# How side-chain changes shaped a minibinder against an AraC-type DNA-binding protein

The starting design was a 68-residue minibinder whose two helices lay across a mostly helical surface of its target, an AraC-type DNA-binding protein. All structures and effects described here were computed, and none was confirmed by experiment.

Target sequence: MLLRFHENDIESILTKDSTGNSVTEILNYLNRHYQSVTLREAAKHFGYSTSHFSTLIKESTGRTFLQIIRDIKLNQACHALRETSLSNLAICELVGYESPEHFMRTFKKTYGMTPGEYRKKNRE

Starting binder: NRRRERLKQMARDLQRGFQRALEAAVRVFRRAAELGDEGEPTRRAIDAILDAWQAMERIQLRVLRESQ

Structure prediction before any mutation:
Amino acid sequence: MLLRFHENDIESILTKDSTGNSVTEILNYLNRHYQSVTLREAAKHFGYSTSHFSTLIKESTGRTFLQIIRDIKLNQACHALRETSLSNLAICELVGYESPEHFMRTFKKTYGMTPGEYRKKNRE
Amino acid sequence: NRRRERLKQMARDLQRGFQRALEAAVRVFRRAAELGDEGEPTRRAIDAILDAWQAMERIQLRVLRESQ
């Protein structure tokens, strides 16, 4: 039996809430501002309380605001590792991580290897 | 002029198409989170979606710039 996407399911994802915003508009904003945006700033930009914004993001995506920001930062770090010779410190600063130690730990936890190992593996 | 309007229509059509792809990817995120799968296949899917967002943004900015 094939599961079919119901038109109401698609409309619920596209439907703006009482403030006139859609989840995809929110995600695009986070993708553009990931380096420094805080939960409070993003919520304010879209006209939400911080608690409502947190709940909306988690319910819509299954991920918290901070998890989404982390996902974007790490993705951009991977691009820098493949495309440049920037040091780990420079990449940490480029993507807006607060400390190199936290960046290195989070990267290894996420990808199973250090940034240096990632760069070497992707040079071939 | 007409070339300019065609480029603007292309930009809107591309935006709609990528938005639908993003919505499908959000459903994949939710499904993976419900199953508790945070392993490498989930990470690869997240990275693929983010790569698509970056490529889409570059294309949209180029088309908008050329439509001015």
């Amino acid at each position: 039996m094939l599961l079919r996407f119901h038109e109401n399911d698609i409309e619920s994802i596209l439907t703006k809430d009482s403030t006139g915003n859609s989840v995809t508009e929110i995600l695009n904003y986070l993708n553009r501002h990931y380096q420094s945006v805080t939960l409070r700033e993003a919520a304010k930009h879209f006209g939400y309380s911080t608690s409502h914004f947190s709940t909306l993001i988690k319910e819509s995506t299954g991920r918290t605001f901070l998890q989404i920001i982390r996902d974007i930062k790490l993705n951009q770090a991977c691009h820098a590792l493949r495309e440049t010779s920037l040091s780990n410190l420079a990449i940490c600063e480029l993507v807006g991580y607060e400390s190199p130690e936290h960046f290195m730990r989070t990267f290894k936890k996420t990808y199973g290897m250090t940034p240096g190992e990632y760069r070497k593996k992707n040079r071939e | 002029n007409r070339r300019r309007e065609r480029l603007k229509q292309m930009a809107r059509d591309l935006q709609r198409g990528f938005q639908r792809a993003l919505e499908a990817a959000v459903r994949v995120f939710r499904r993976a989170a419900e199953l508790g799968d945070e392993g490498e296949p989930t990470r690869r899917a997240i990275d693929a979606i983010l790569d698509a967002w970056q490529a889409m943004e570059r294309i949209q900015l180029r088309v908008l710039r050329e439509s001015q």

The binder's first helix ran past target Ile13, Leu14 and Thr24 toward Ser60, Thr61 and Gly62, and its connecting loop paired with target Arg63. The second helix crossed the target's Asp71 to His79 stretch, reaching target Tyr111 at one end and Asn31 and Arg32 toward the other. Each variant was compared with the baseline, meaning the best design up to that point.

## R43Y

Binder Arg43, early in the second helix, formed a salt bridge with target Asp71, hydrogen-bonded to its backbone and to Tyr111, and rested against Thr110. With tyrosine there, the predicted effect was negative. No reliable pose emerged, but losing the positive charge opposite the aspartate was a plausible cause.

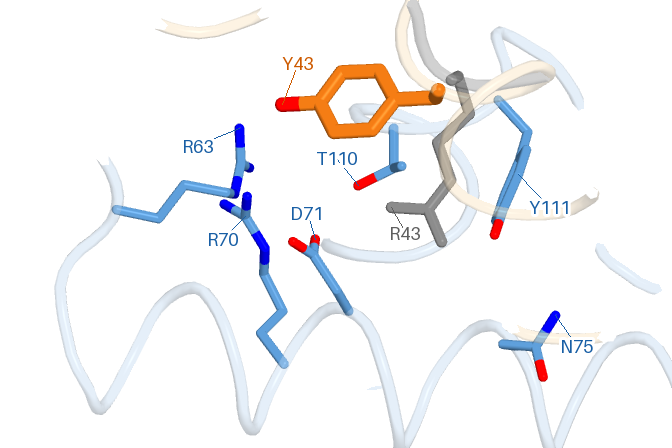
R43Y near target Asp71, Thr110 and Tyr111, with the old side chain gray, the new one orange and target residues blue. Only one of the repeated predictions is pictured each time, with dashes for its possible hydrogen bonds; the text follows the consensus of the predictions, so the two can differ.

## L50S

Midway along the second helix, binder Leu50 lay against target Asp71, Ile72 and Asn75. Predicted affinity fell sharply with serine. The variant could not be placed with confidence, and serine was probably too short to cover this patch.

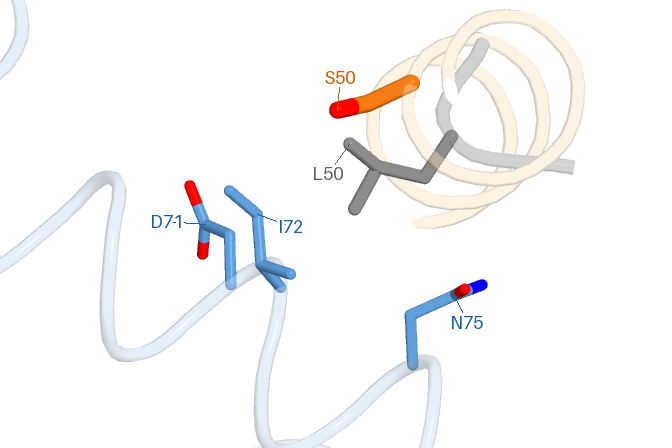
L50S overlaid on the baseline pose, beside target Asp71, Ile72 and Asn75.

## Q54N and S67L

In the second helix, binder Gln54 hydrogen-bonded to target Asn31, while Ser67 had no consistent partner. This pair was expected to enhance affinity and became the baseline. Binder Asn54 kept the same bond and Leu67 made no lasting contact, so the contacts did not explain the gain.

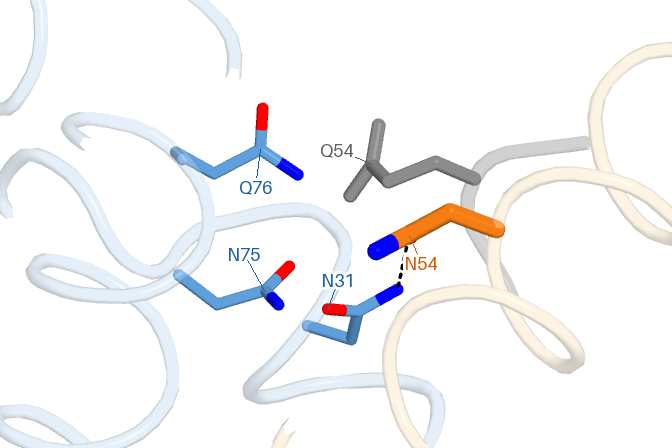
Q54N with target Asn31, Asn75 and Gln76.

## A25L

Binder Ala25, in the first helix, had no regular contact with the target. Leucine produced a large rise in predicted affinity and was carried forward. It only grazed target Leu27, but binder Leu22 now packed on that residue too, and binder Asn54 gained a bond to target Asn75, while a few other contacts disappeared. The added bulk may have improved how the surrounding side chains were seated.

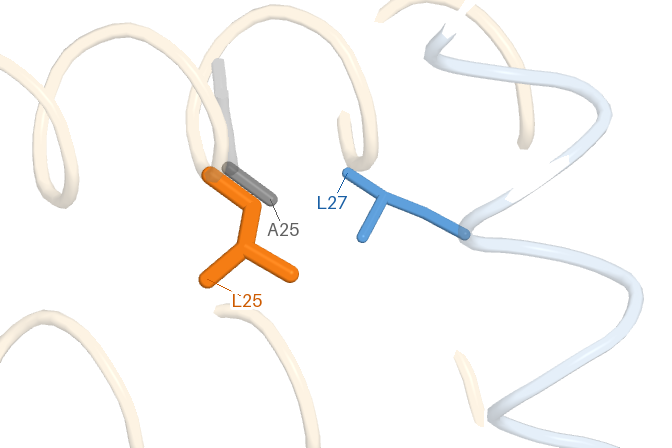
A25L beside target Leu27.

## F29H and E38A

Binder Phe29, in the first helix, nestled among target Thr61, Arg63 and Ile68, and the binder's loop residue Glu38 formed a salt bridge with the same arginine. The predicted effect was strongly negative. No dependable pose remained, and lost nonpolar packing, lost charge pairing or both could have been responsible.

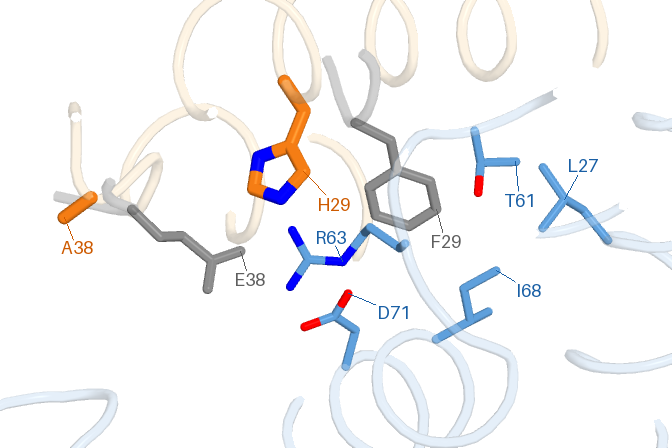
F29H and E38A overlaid on the baseline pose, near target Thr61, Arg63 and Ile68.

## R43N and D51N

Binder Arg43 engaged target Asp71, Thr110 and Tyr111, while binder Asp51 bonded to target Asn75 and paired with Arg82. Making both asparagine was expected to reduce affinity greatly. The binder shifted, with Asn43 contacting only target Thr110 and Asn51 hydrogen-bonding to both former partners. Removing two salt bridges likely mattered, although their contributions could not be separated.

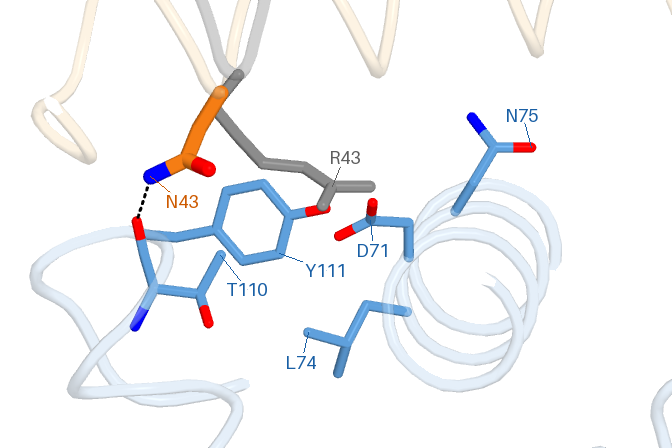
R43N among target Asp71, Thr110 and Tyr111.

## R30A

Late in the first helix, binder Arg30 leaned on target Ser60 and Thr61 and hydrogen-bonded to their backbones. Alanine left predicted affinity about level, and the baseline stood. Those contacts vanished, but the binder moved and found new packing on target Val23, Thr24 and Asp71, which perhaps compensated.

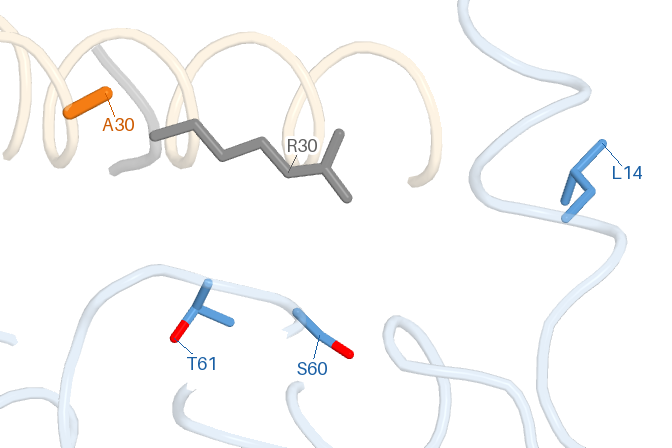
R30A with target Leu14, Ser60 and Thr61.

## F29H

Here binder Phe29, which packed against target Thr61, Arg63 and Ile68, was mutated alone. Predicted affinity dropped steeply, and no trustworthy pose was found. Histidine was therefore damaging even with binder Glu38 intact, probably because its smaller, polar ring suited this nonpolar contact poorly.

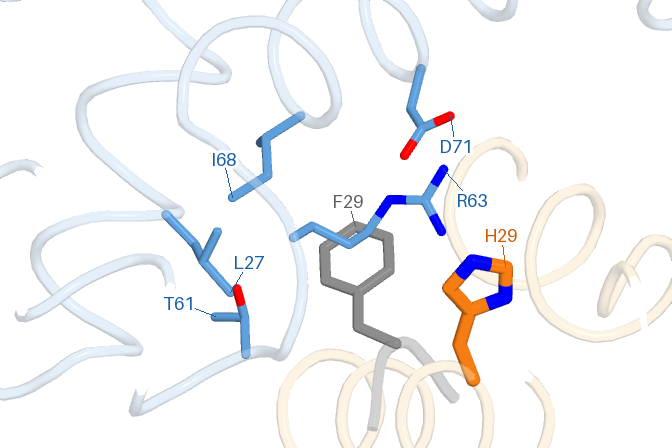
F29H overlaid on the baseline pose, among target Leu27, Thr61, Arg63 and Ile68.

## Q19G and I46V

Binder Gln19 hydrogen-bonded to and packed on target Thr24, whereas binder Ile46 only brushed target Arg63 and Asp71. Together the mutations had a negative predicted effect. In an altered pose, Gly19 skimmed target Ile13 and Val46 sat against target Asp71. Glycine may have loosened the first helix, but neither mutation was tested alone.

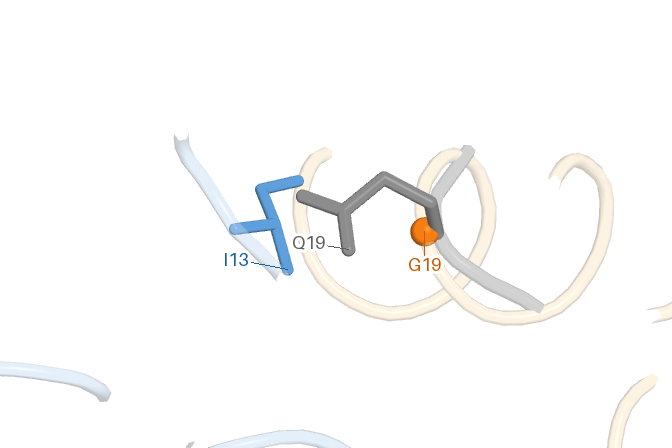
Q19G near target Ile13, with the earlier binder overlaid on the new pose.

## F18K and N54D

Binder Phe18, in the first helix, made slight contact with target Arg32, and binder Asn54 bonded to target Asn31, Asn75 and Gln76. Predicted affinity rose, and both mutations entered the baseline.

Asp54 kept only the bond to target Gln76, binder Asp51 gained one to target His79, and Lys18 sat near the like-charged target Arg32. Fewer bonds at position 54 and a possible repulsion offered no clear explanation for the improvement.

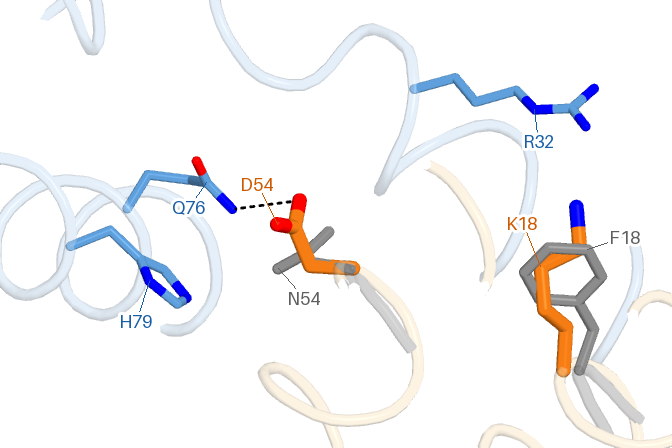
N54D and F18K near target Arg32, Gln76 and His79, with the earlier binder overlaid on the new pose.

## F29M and E40P

Binder Phe29 occupied its site on target Thr61, Arg63 and Ile68, while binder Glu40, at the start of the second helix, had no steady partner. The predicted effect was neutral, so neither mutation was kept. Met29 packed on target Leu27, Thr61 and Arg63, and Pro40 stayed off the interface. Considered alongside histidine, this suggested that hydrophobicity mattered more than a ring.

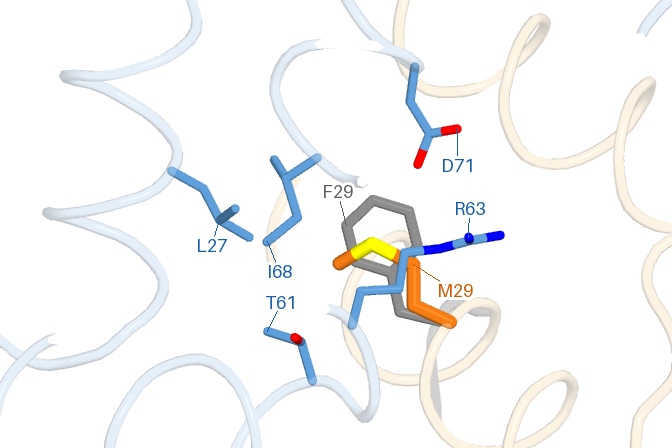
F29M among target Leu27, Thr61, Arg63 and Ile68.

## E23G and Q68I

Binder Glu23 lightly touched target Thr24, as the binder's terminal Gln68 did target Phe5. Predicted affinity hardly moved, leaving the baseline in place. Gly23 remained a marginal contact and Ile68 settled on target Ile10, but packing at a potentially mobile chain end may have been worth little.

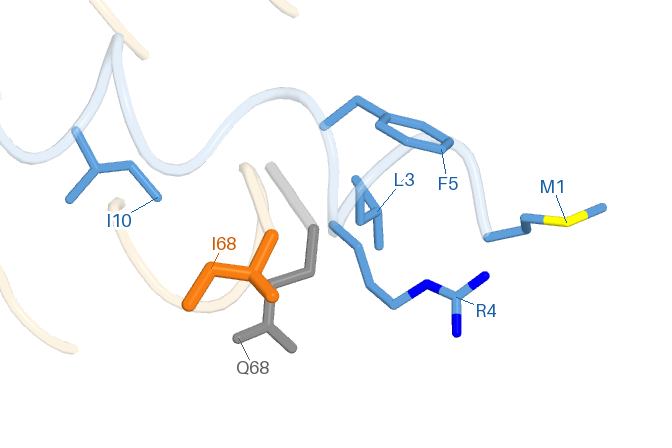
Q68I near target Phe5 and Ile10.

## L22F and Q68M

Binder Leu22, in the first helix, lay across target Thr24, Leu27 and Asn28, and binder Gln68 just reached target Phe5. No real change in affinity was predicted, and the pair was set aside. Phe22 retained all three contacts and added target Asn31, while Met68 met target Ile10. Position 22 apparently had room for a larger hydrophobic residue.

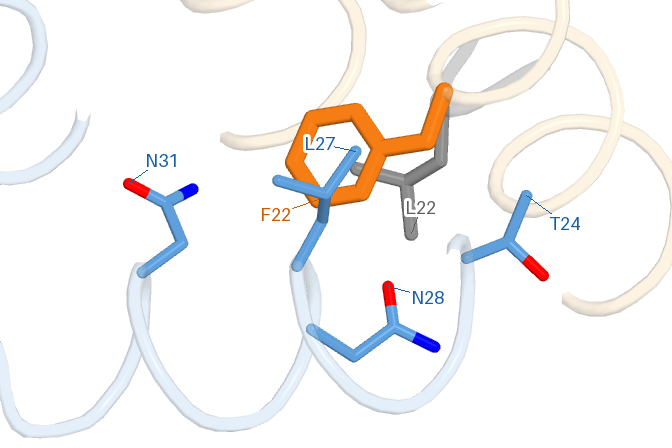
L22F against target Thr24, Leu27, Asn28 and Asn31.

## E23Q and L67F

Binder Glu23 and Leu67 made glancing contacts with target Thr24 and Ile10, respectively. This variant was expected to bind about as well as the baseline and did not replace it. Gln23 packed on target Thr24, which lost its bond to binder Gln19, and Phe67 found no stable partner. The small changes may have cancelled.

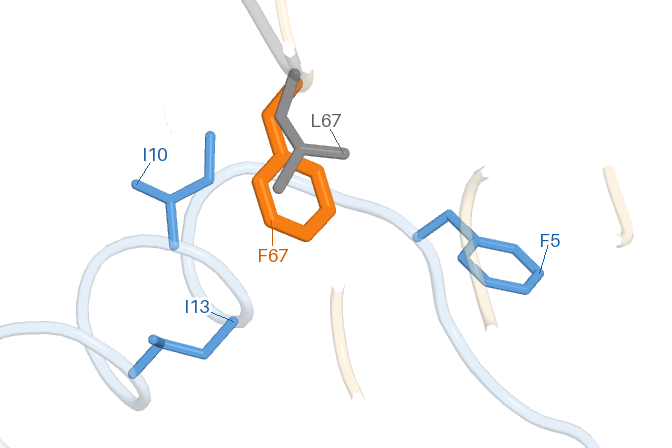
L67F with target Phe5, Ile10 and Ile13.

## Q19T and E57Y

Binder Gln19 bonded to target Thr24, and binder Glu57, in the second helix, formed a salt bridge with target Arg32. Modelled affinity held steady, as did the baseline. Thr19 scarcely reached target Thr24, while Tyr57 rested against the arginine. Neither original polar interaction seemed essential, which argued against blaming the Q19G variant's decline on the missing bond alone.

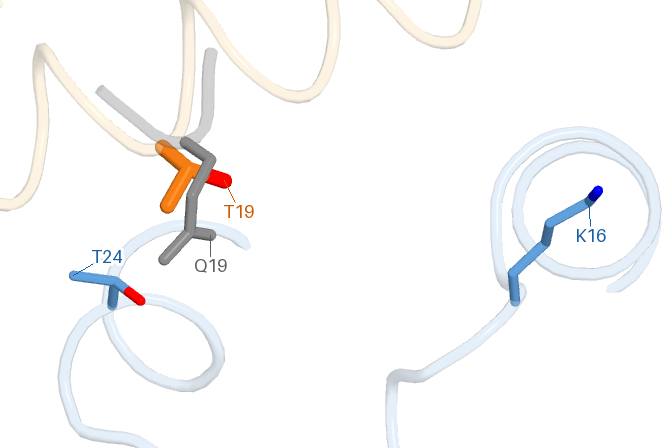
Q19T beside target Lys16 and Thr24.

## R65A and L67E

At the end of the second helix, binder Arg65 had no persistent contact and Leu67 grazed target Ile10. The predicted effect was negligible, and neither mutation was retained. Neither new residue engaged the target, consistent with these being peripheral positions.

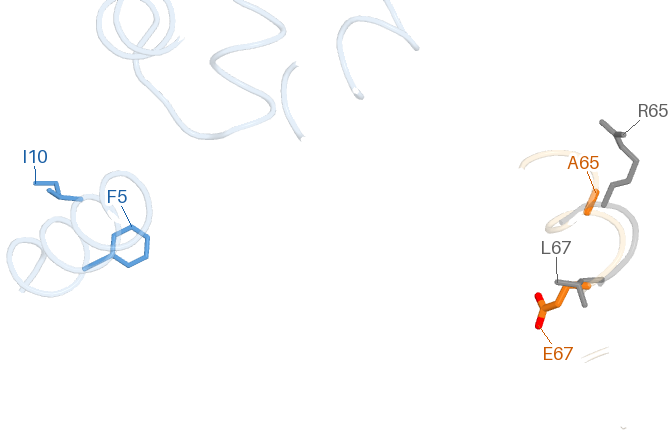
L67E and R65A with target Phe5 and Ile10.

## R12Y and L50E

Binder Arg12, in the first helix, lay on target Ile13, and binder Leu50 on target Ile72 and Asn75. Predicted affinity stayed roughly the same, and the baseline was kept. Tyr12 made only faint contact with target Ile13, while Glu50 packed on target Asn75 and hydrogen-bonded to Asn31. Unlike serine, glutamate was perhaps long enough to preserve some packing and reach a polar partner.

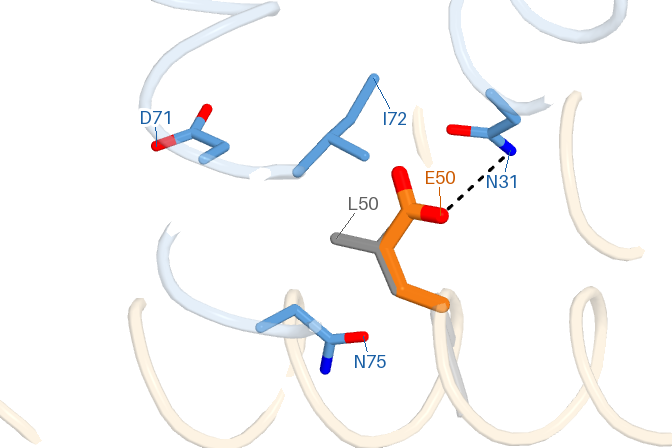
L50E among target Asn31, Ile72 and Asn75.

## A32Y and R43W

Binder Ala32, late in the first helix, brushed target Arg63, while binder Arg43 paired with target Asp71 and lay on Thr110 and Tyr111. A large fall in affinity was predicted. Tyr32 pressed on target Arg63, Trp43 retained only target Thr110, and the displaced binder lost its Glu38 salt bridge. The result fitted a need for arginine at 43, although the tyrosine could also have disturbed the loop's pairing.

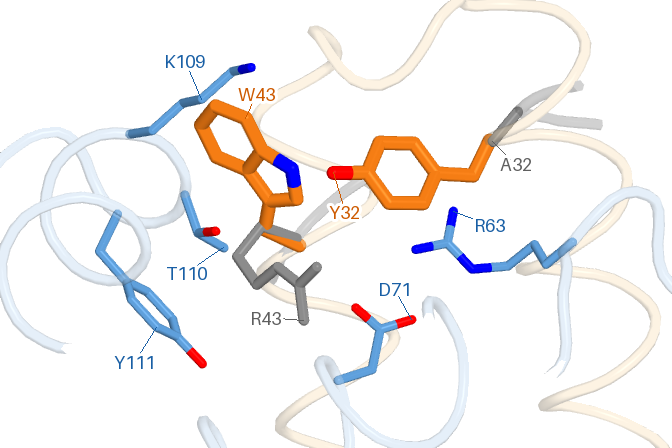
R43W and A32Y near target Arg63, Asp71, Thr110 and Tyr111.

## L22K

Binder Leu22 covered target Thr24, Leu27 and Asn28. Lysine there was expected to reduce affinity severely. It kept just a slight contact with target Thr24, and as the pose changed, binder Trp53 lost its contacts with target Asn28 and Arg32. Since phenylalanine had been tolerated, the likely problem was placing a charge in a nonpolar packing site.

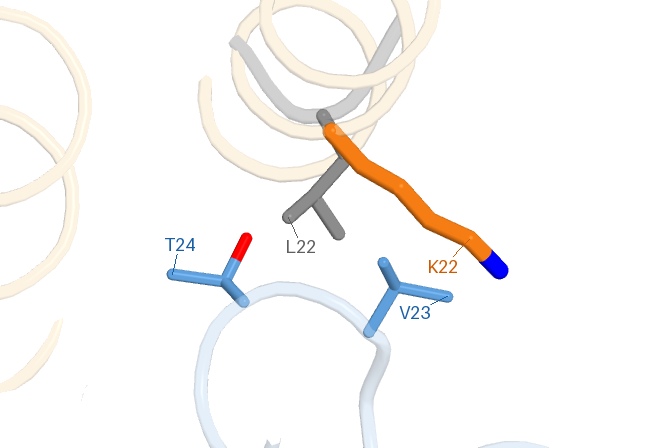
L22K near target Val23 and Thr24, with the earlier binder overlaid on the new pose.

## The final design and what the target wanted

The best design carried F18K, A25L, Q54D (by way of asparagine) and S67L. Its predicted affinity was far above that of the start, and its interface was modelled with confidence.

Final binder: NRRRERLKQMARDLQRGKQRALEALVRVFRRAAELGDEGEPTRRAIDAILDAWDAMERIQLRVLRELQ

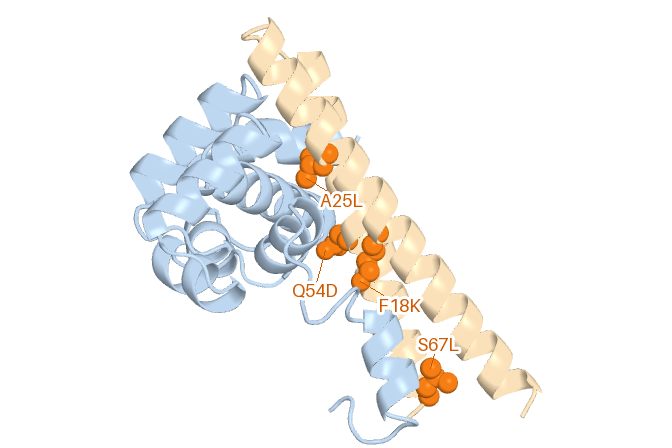
The final complex, with the target pale blue, the binder pale orange and side chains that differ from the start as orange spheres.

On the binder's first helix, the predictions favored hydrophobic side chains: leucine or phenylalanine at 22 and leucine at 25 near target Leu27, and phenylalanine or methionine at 29 against target Thr61 and Arg63.

On the second helix, they favored arginine at 43, facing target Asp71 and Tyr111, and a side chain with some reach at 50, either leucine or glutamate. Binder Asp47, Asp51 and Asp54 supplied hydrogen bonds to target Asn75, Gln76, His79 and Tyr111, although their individual value was not isolated. Binder positions 12, 23, 30 and 57 and the C-terminal end tolerated change.

The predictions argued against lysine at 22, histidine at 29, serine at 50 and neutral replacements for binder Arg43. Glycine at 19 also deserved caution, though that evidence came from a paired mutation.